# Side-chain swaps in an antibody against an AMP-binding enzyme domain

The target is the AMP-binding enzyme C-terminal domain-containing protein from Candidatus Hydrogenedentes.

Target sequence: MSLMNELGEHLINHPQVAEVCVLPAGTGNPDDLVAFVVPGTGAKLTKEKLLKHAREVLAKSGGTLDALFLEEIPRTHMGSVDRPALMDLYAAARKQVA

Starting antibody Fv, with heavy and light chains each numbered sequentially: VH: EVQLVESGGGLVQPGGSLRLSCAASGFTFNSRRMHWVRQAPGKGLEWVAYIKLKEGIFYYADSVKGRFTISADTSKNTAYLQMNSLRAEDTAVYYCARGLMLYPPSFFLIYYWGQGTLVTVSS VL: DIQMTQSPSSLSASVGDRVTITCRASQSIDDGLAWYQQKPGKAPKLLIYSADILRSGVPSRFSGSRSGTDFTLTISSLQPEDFATYYCQQYKQIPLTFGQGTKVEIK

Predicted structure:
């Protein structure tokens, strides 16, 4: 099971996570990942708490995880995750921090 | 691969009314941040209206204020543009469009476009 | 309201040419600028947002840049599918406003 899939399954088990999609961060390293997270209604989940939850899986691999919180995961007309749109959201978020 | 489908365009006389619909096709409801943009034949693009349904926020171009109303029905995954007191200058292809939420929170980026529906206002 | 002044209104170019289109905002919009491509009878397609970020899936021959309130779309080596009308659009504030468009035609 890839680190990406293992993290996705692990993160969705957090009680304050409603949806999650984990993708490569686009750095060229397949173990550099980004989690797109929709918190549950009324959740007070922070990036720091999410990353603490992820460390159980990351500690075994040496990989990295960034996170971006969203109101919704964008989807195609077929209902699957719109991964290009997620990567656009991530690119925009990184530019704002720079 | 079209995520938004407009309908309800047609021929109408000046002073008449039409209601345009924009159905989201095959994905989770997303009428939270919707736009209408129009394009008169042979002309450029003009933003018409915006809705952020959850916050009850509505914006309109000055050219349509008081005549057009944007709305949404979450149960049908559909946004609407009610157009009243139509004029010849309202003749255009009307696109519905959806944004992505970007930072900072005032981002109005349009990411997904429908295919458009033609409204012709003529005697 | 923020006026977007786009130039040129049209240009003729050959396949392989480098094409540059400019857009000027009447006041600061920071990086709140998008570029769209539109082919006849089709909806606009987002190419570039935040002035210089290429939408996922758009060919790398497209690029954007900003200098103050001046914005540039560049196509490094024009392809047959790039003959279209291009629009800039500010999304910093309501009302959203578009440039008047630039038609890129085959020479």
């Amino acid at each position: 099971m890839s680190l990406m899939n293992e993290l996705g399954e692990h993160l969705i088990n957090h009680p304050q996570v409603a949806e999650v999609c984990v993708l490569p961060a686009g750095t060229g390293n397949p173990d550099d990942l980004v989690a797109f997270v929709v918190p549950g209604t009324g959740a007070k989940l922070t990036k720091e708490k999410l990353l603490k939850h992820a460390r159980e899986v990351l500690a075994k691999s040496g990989g990295t995880l960034d996170a971006l919180f969203l109101e919704e995961i964008p989807r195609t007309h077929m209902g699957s995750v719109d991964r290009p749109a997620l990567m656009d959201l991530y690119a925009a978020a990184r530019k704002q921090v720079a | 691969e079209v995520q938004l489908v407009e309908s309800g365009g047609g021929l109408v006389q000046p002073g008449g009314s039409l209601r345009l619909s924009c159905a989201a096709s095959g994905f989770t409801f997303n009428s939270r941040r919707m736009h209408w943009v129009r394009q008169a034949p042979g002309k450029g693009l003009e933003w018409v209206a915006y809705i952020k349904l959850k916050e009850g926020i509505f914006y309109y171009a000055d050219s349509v204020k008081g005549r057009f109303t944007i709305s949404a029905d979450t149960s049908k995954n559909t946004a609407y543009l009610q157009m009243n007191s139509l004029r010849a200058e309202d003749t255009a292809v009307y696109y519905c469009a959806r944004g992505l939420m970007l930072y900072p929170p005032s981002f109005f980026l349009i990411y997904y476009w429908g295919q458009g529906t033609l409204v012709t206002v003529s005697s | 309201d923020i006026q977007m002044t786009q130039s040129p209104s049209s240009l003729s170019a050959s396949v392989g040419d480098r094409v540059t289109i400019t857009c000027r905002a009447s006041q600061s919009i920071d990086d709140g600028l998008a570029w769209y491509q539109q082919k006849p009878g089709k909806a606009p397609k987002l190419l570039i947002y935040s002035a210089d970020i290429l939408r996922s899936g758009v060919p790398s021959r497209f690029s954007g840049s900003r200098s103050g309130t001046d914005f540039t779309l560049t196509i490094s080596s024009l392809q047959p599918e790039d003959f279209a009308t291009y629009y800039c659009q500010q999304y910093k504030q309501i009302p959203l406003t578009f440039g008047q468009g630039t038609k890129v035609e085959i020479k």

All structures and effects on binding described here were computed, and none was measured.

## Variant 1: heavy Y112V/light I53Y

In the starting design, heavy Tyr112 hydrogen-bonded to target Asp82, and light Ile53 lay against target Ala91 and Lys95. Swapping both made predicted affinity much lower, and no reliable binding mode emerged. Losing the hydroxyl or crowding the target helix with a new ring could each have been responsible. The starting design remained the current lead.

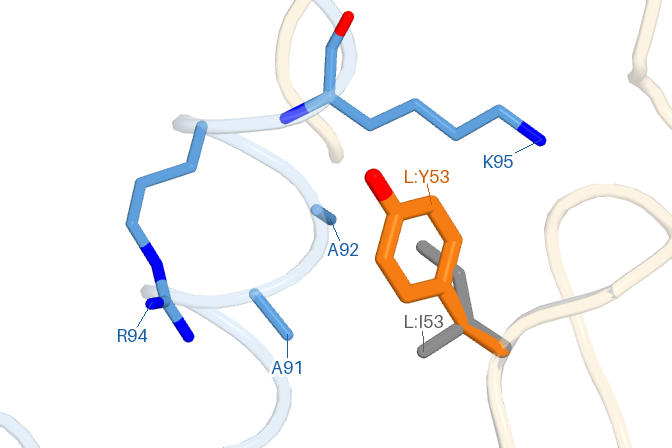
Light I53Y laid onto the earlier pose near target Ala91, Ala92, Arg94 and Lys95, with the old side chain gray, the new one orange and the target blue. In every panel, a dashed line is a polar contact in that particular model; the text follows the consensus of the predictions, so the two can differ.

## Variant 2: light I53L

Light Ile53, the neighbor of target Ala91 and Lys95, was changed alone. The swap was predicted to be helpful, and this variant became the current lead. Leucine touched the same residues, so its different branching may simply have fitted the helix surface better.

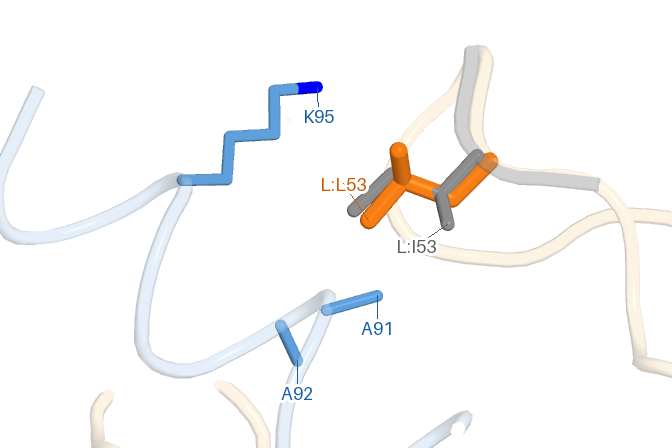
Light I53L beside target Ala91, Ala92 and Lys95.

## Variant 3: heavy Y111I

Heavy Tyr111, in CDR-H3, rested on target Ala85 and Asp88 and hydrogen-bonded to the latter. Isoleucine was expected to reduce affinity sharply and was rejected. The complex could not be modelled with confidence, perhaps because both the ring and its hydroxyl were gone.

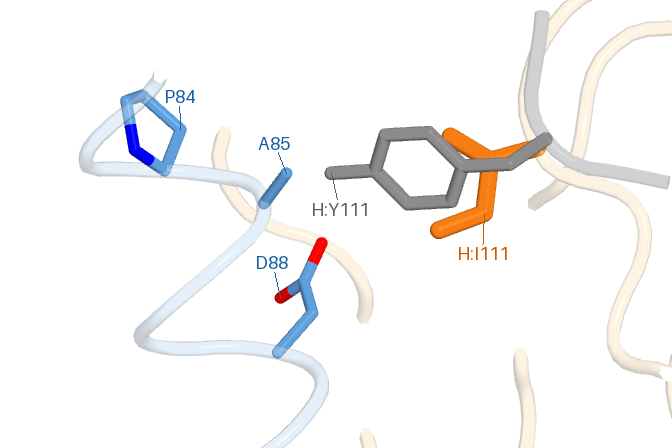
Heavy Y111I with target Pro84, Ala85 and Asp88.

## Variant 4: heavy E55M/Y111M/light S56N

Heavy Glu55 sat near the like-charged target Glu71, and heavy Tyr111 bonded to target Asp88. Light Ser56 hydrogen-bonded to both Asp88 and the target Pro84 backbone. Predicted affinity fell steeply with these swaps, and the current lead stood. No dependable pose was found. Any relief of charge repulsion was probably outweighed by disturbing the bonds around Asp88.

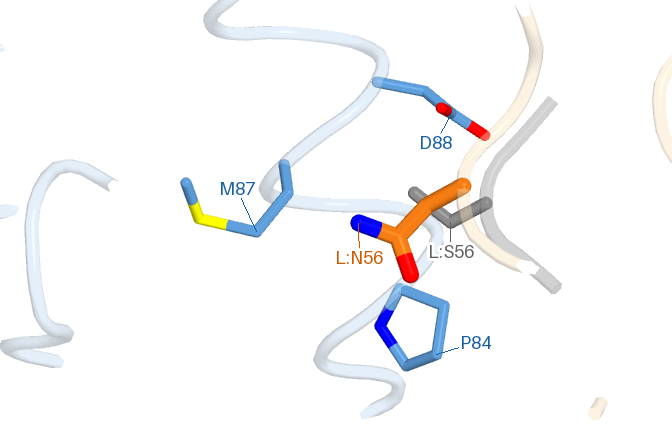
Light S56N near target Pro84, Met87 and Asp88.

## Variant 5: heavy Y111F

This swap kept the heavy Tyr111 ring and removed only the hydroxyl that bonded to target Asp88. It was predicted to be very harmful and was dropped. The binding mode was again uncertain. Since isoleucine also lacked this hydroxyl, the hydrogen bond was the likeliest requirement.

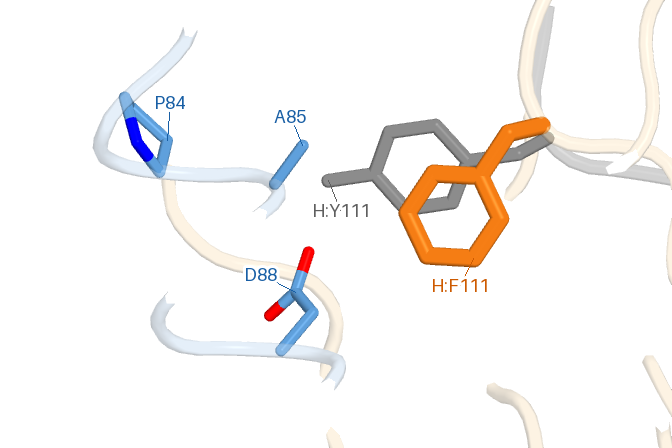
Heavy Y111F facing target Pro84, Ala85 and Asp88.

## Variant 6: heavy S31A/Y112S/light R55F

Heavy Ser31 grazed target Glu71 and Glu72, light Arg55 grazed target Asp88, and heavy Tyr112 bonded to target Asp82. The combination had far lower predicted affinity and was discarded, with no convincing pose to inspect. Serine may have been too short to reach Asp82, though the other swaps could have contributed.

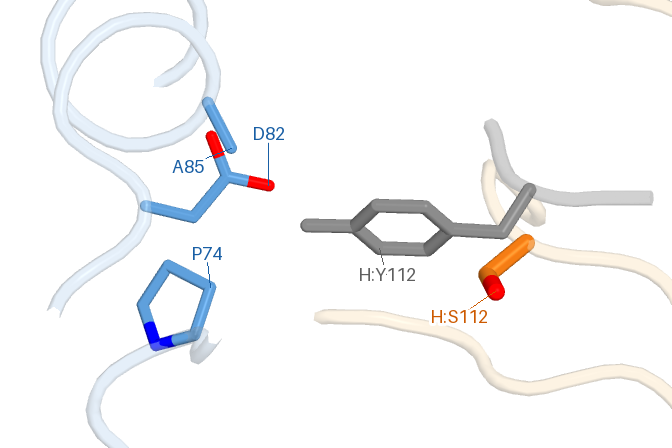
Heavy Y112S near target Pro74, Asp82 and Ala85.

## Variant 7: heavy P105Y/S106L

In CDR-H3, heavy Pro105 only brushed target Gln96, and heavy Ser106 had no lasting contact. Enlarging both was expected to enhance affinity, making this the current lead. Tyr105 settled against Gln96 and Leu106 against target Ala92. Heavy Leu102 also reached target Ala93, and light Leu53 reached Ala92. The pair probably buried more of this alanine-rich helix, though neither swap was tested alone.

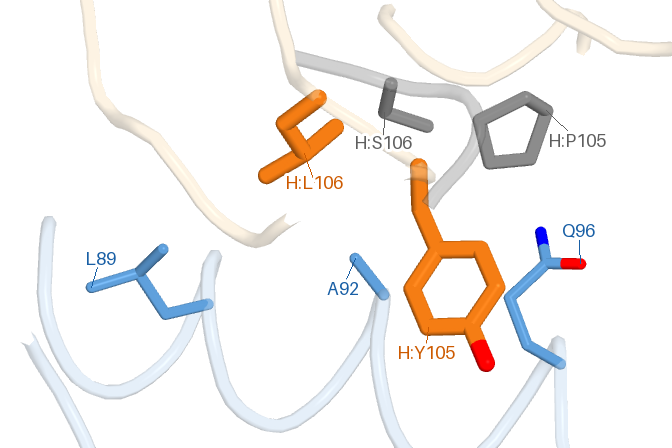
Heavy P105Y/S106L alongside target Leu89, Ala92 and Gln96.

## Variant 8: heavy S31N/R32Y/L102S

In the current lead, heavy Ser31 and Arg32 made no consistent contact, while heavy Leu102 covered target Ala92 and Ala93. Predicted affinity was lower after these swaps, so they were not kept.

Asn31 met target Glu72, Tyr32 found no partner, and Ser102 only skimmed target Glu71. Heavy Met101 gained contact with target Leu70, Glu72 and Leu89, but heavy Leu100 left target Pro74. Uncovering the nonpolar helix face plausibly cost more than the new contacts returned.

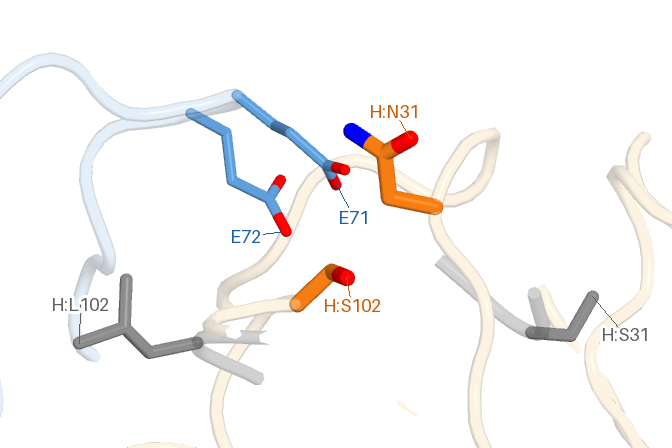
Heavy S31N/L102S near target Glu71 and Glu72, with the old binder laid onto the new pose.

## Variant 9: heavy R98Y/Y111F/light D52Y

Heavy Arg98 formed a salt bridge with target Glu72, as did light Asp52 with target Lys95, and heavy Tyr111 bonded to target Asp88. The swaps were predicted to be severely harmful and were set aside. No trustworthy complex resulted. Y111F alone had done the same, so this revealed little about the salt bridges.

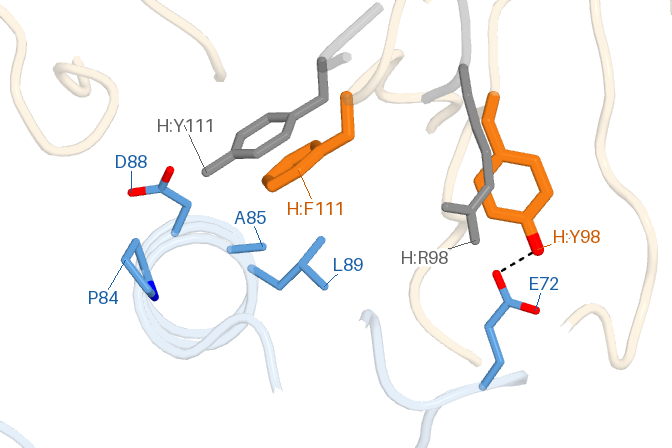
Heavy R98Y/Y111F among target Glu72, Pro84, Ala85, Asp88 and Leu89.

## Variant 10: heavy F27I/light D52Y

Heavy Phe27 leaned on target Arg75 and shared a backbone hydrogen bond with target His77, while light Asp52 paired with target Lys95. A large drop in predicted affinity left the current lead in place. Ile27 merely brushed target His77 and Gly79, and Tyr52 touched Lys95 without offering a countercharge. Either loss could explain the drop.

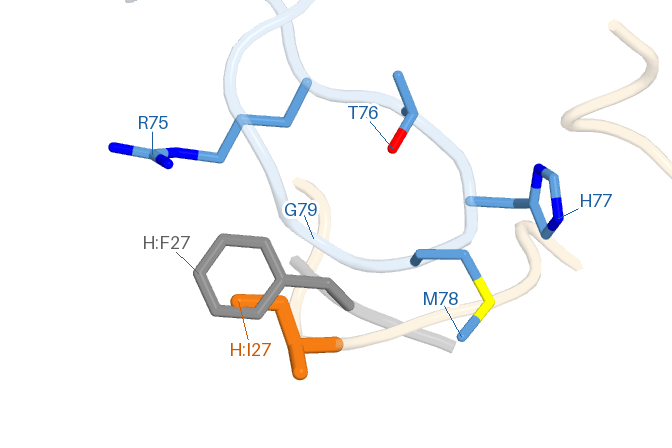
Heavy F27I by the target loop from Arg75 to Gly79.

## Variant 11: light K92D

Light Lys92, in CDR-L3, had no regular contact with the target. Reversing its charge was expected to reduce affinity, and lysine was retained. Aspartate made no steady contact either, so the contacts did not explain the result.

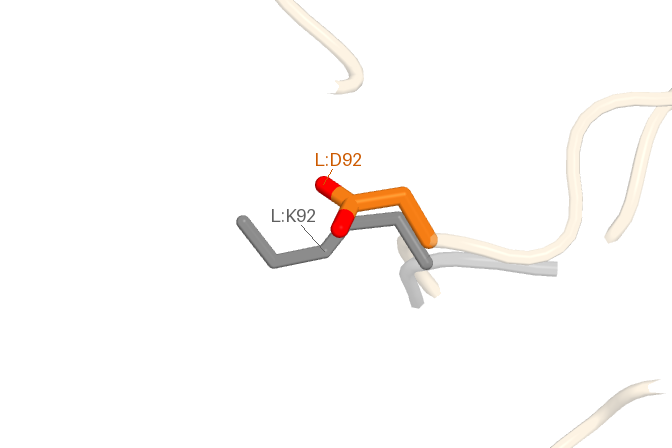
Light K92D, with no target residue close enough to be drawn.

## Variant 12: heavy L100P

Heavy Leu100 nestled among target Pro74, Ala85 and Leu89. With proline there, predicted affinity was far lower, and the swap was abandoned. Pro100 kept only a marginal contact with Leu89, and light Tyr49 lost a hydrogen bond to target Asp88. Proline probably underfilled this hydrophobic patch and may have distorted CDR-H3.

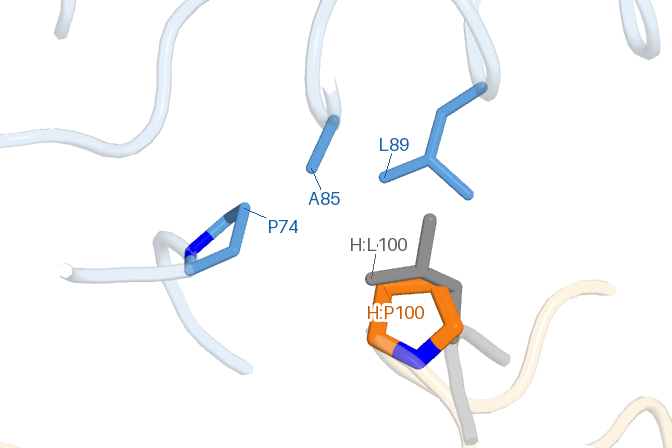
Heavy L100P with target Pro74, Ala85 and Leu89.

## Variant 13: heavy R32V/Y105P

Heavy Arg32 had no stable partner, and heavy Tyr105, here returned to proline, lay against target Gln96. The pair was predicted to be harmful and was not adopted. Val32 stayed out of contact, Pro105 still met Gln96, and heavy Ser31 gained a hydrogen bond to target Glu71. However, heavy Leu100 lost target Pro74 and heavy Leu102 lost target Ala93, suggesting that CDR-H3 sat less snugly.

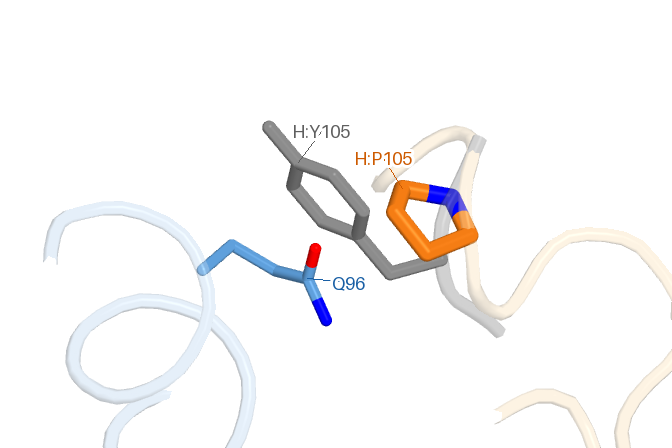
Heavy Y105P next to target Gln96.

## Variant 14: heavy F58T/light Y49L/R55K

Heavy Phe58 lacked a steady contact. Light Tyr49, a framework residue, hydrogen-bonded to the side chain and backbone of target Asp88, which light Arg55 only grazed. Predicted affinity was higher with these swaps, and the variant became the current lead.

Thr58 remained out of contact, Leu49 and Lys55 only skimmed Asp88, and heavy Leu100 lost target Ala85. Elsewhere, heavy Asn30 bonded to the target Ile73 backbone, and heavy Arg32 settled on target Glu71 and Glu72. A shift toward that loop may have repaid the lost bonds, but no single swap could be credited.

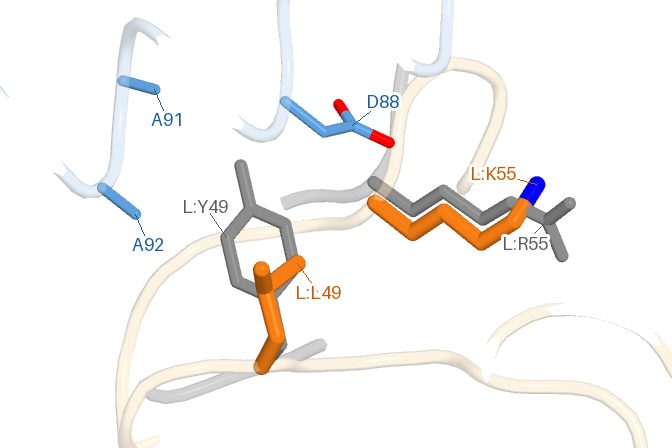
Light Y49L/R55K near target Asp88, Ala91 and Ala92.

## Variant 15: light D31E/S50R

Light Asp31 formed a salt bridge with target Lys95 and a hydrogen bond with target Gln96, while the light Ser50 backbone bonded to Lys95. Predicted affinity was essentially unchanged, so the current lead was kept.

Glu31 preserved the salt bridge but not the Gln96 bond. Arg50 kept the backbone bond, lay along target Ala92 and Lys95, and bonded to the Ala92 backbone, but brought positive charge near Lys95. Heavy Phe27 lost its bond to target His77, heavy Leu100 left target Pro74, and heavy Tyr105 left Gln96. Gains and losses apparently cancelled.

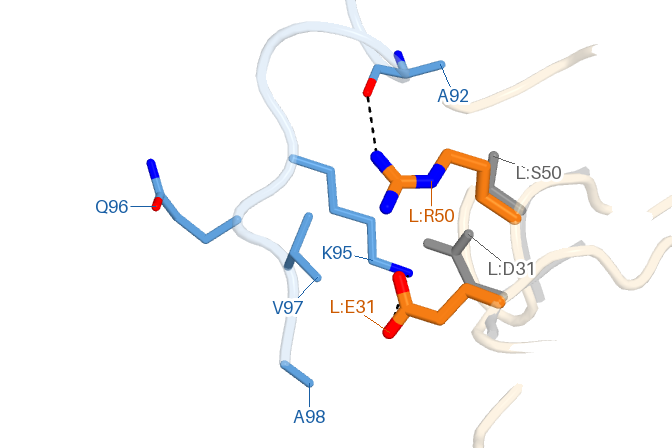
Light D31E/S50R near target Ala92, Lys95 and Gln96.

## The final design and what the target favors

The best design was variant 14, carrying heavy F58T/P105Y/S106L and light Y49L/I53L/R55K. Its interface was modelled confidently, and its predicted affinity was far above that of the start.

Final sequence: VH: EVQLVESGGGLVQPGGSLRLSCAASGFTFNSRRMHWVRQAPGKGLEWVAYIKLKEGITYYADSVKGRFTISADTSKNTAYLQMNSLRAEDTAVYYCARGLMLYPYLFFLIYYWGQGTLVTVSS VL: DIQMTQSPSSLSASVGDRVTITCRASQSIDDGLAWYQQKPGKAPKLLILSADLLKSGVPSRFSGSRSGTDFTLTISSLQPEDFATYYCQQYKQIPLTFGQGTKVEIK

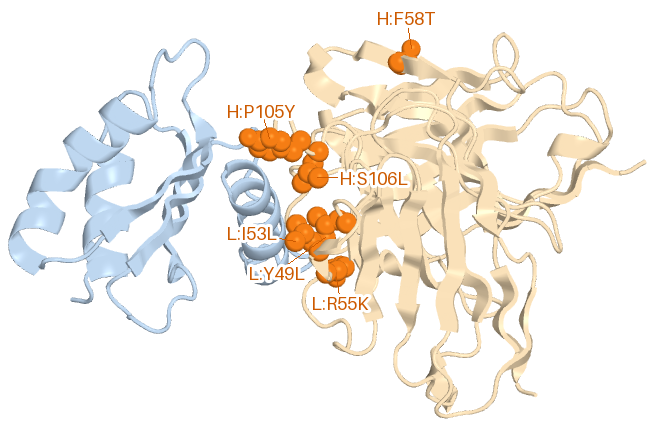
The final complex, with the target pale blue, the binder pale orange and side chains that differ from the start as orange spheres.

The predictions favor tyrosine at heavy 111, donating a hydrogen bond to target Asp88, and leucine at heavy 100, covering target Pro74 and Leu89. Along the target helix from Ala91 to Gln96, they favor leucine at light 53 and the tyrosine and leucine pair at heavy 105 and 106.

Evidence from combined swaps also supports keeping heavy Leu102 on that helix, heavy Tyr112 at target Asp82, heavy Phe27 at the target His77 loop, and light Ser56 at target Pro84 and Asp88. The modelled charges are complementary: heavy Arg33 and Arg98 meet target Glu71 and Glu72, and light Asp31 and Asp52 meet target Lys95.

The predictions argue against removing the heavy Tyr111 hydroxyl, shrinking the CDR-H3 leucines or making light 92 acidic. Not every hydrogen bond needs preserving, since those of light Tyr49 were lost in a variant predicted to bind better.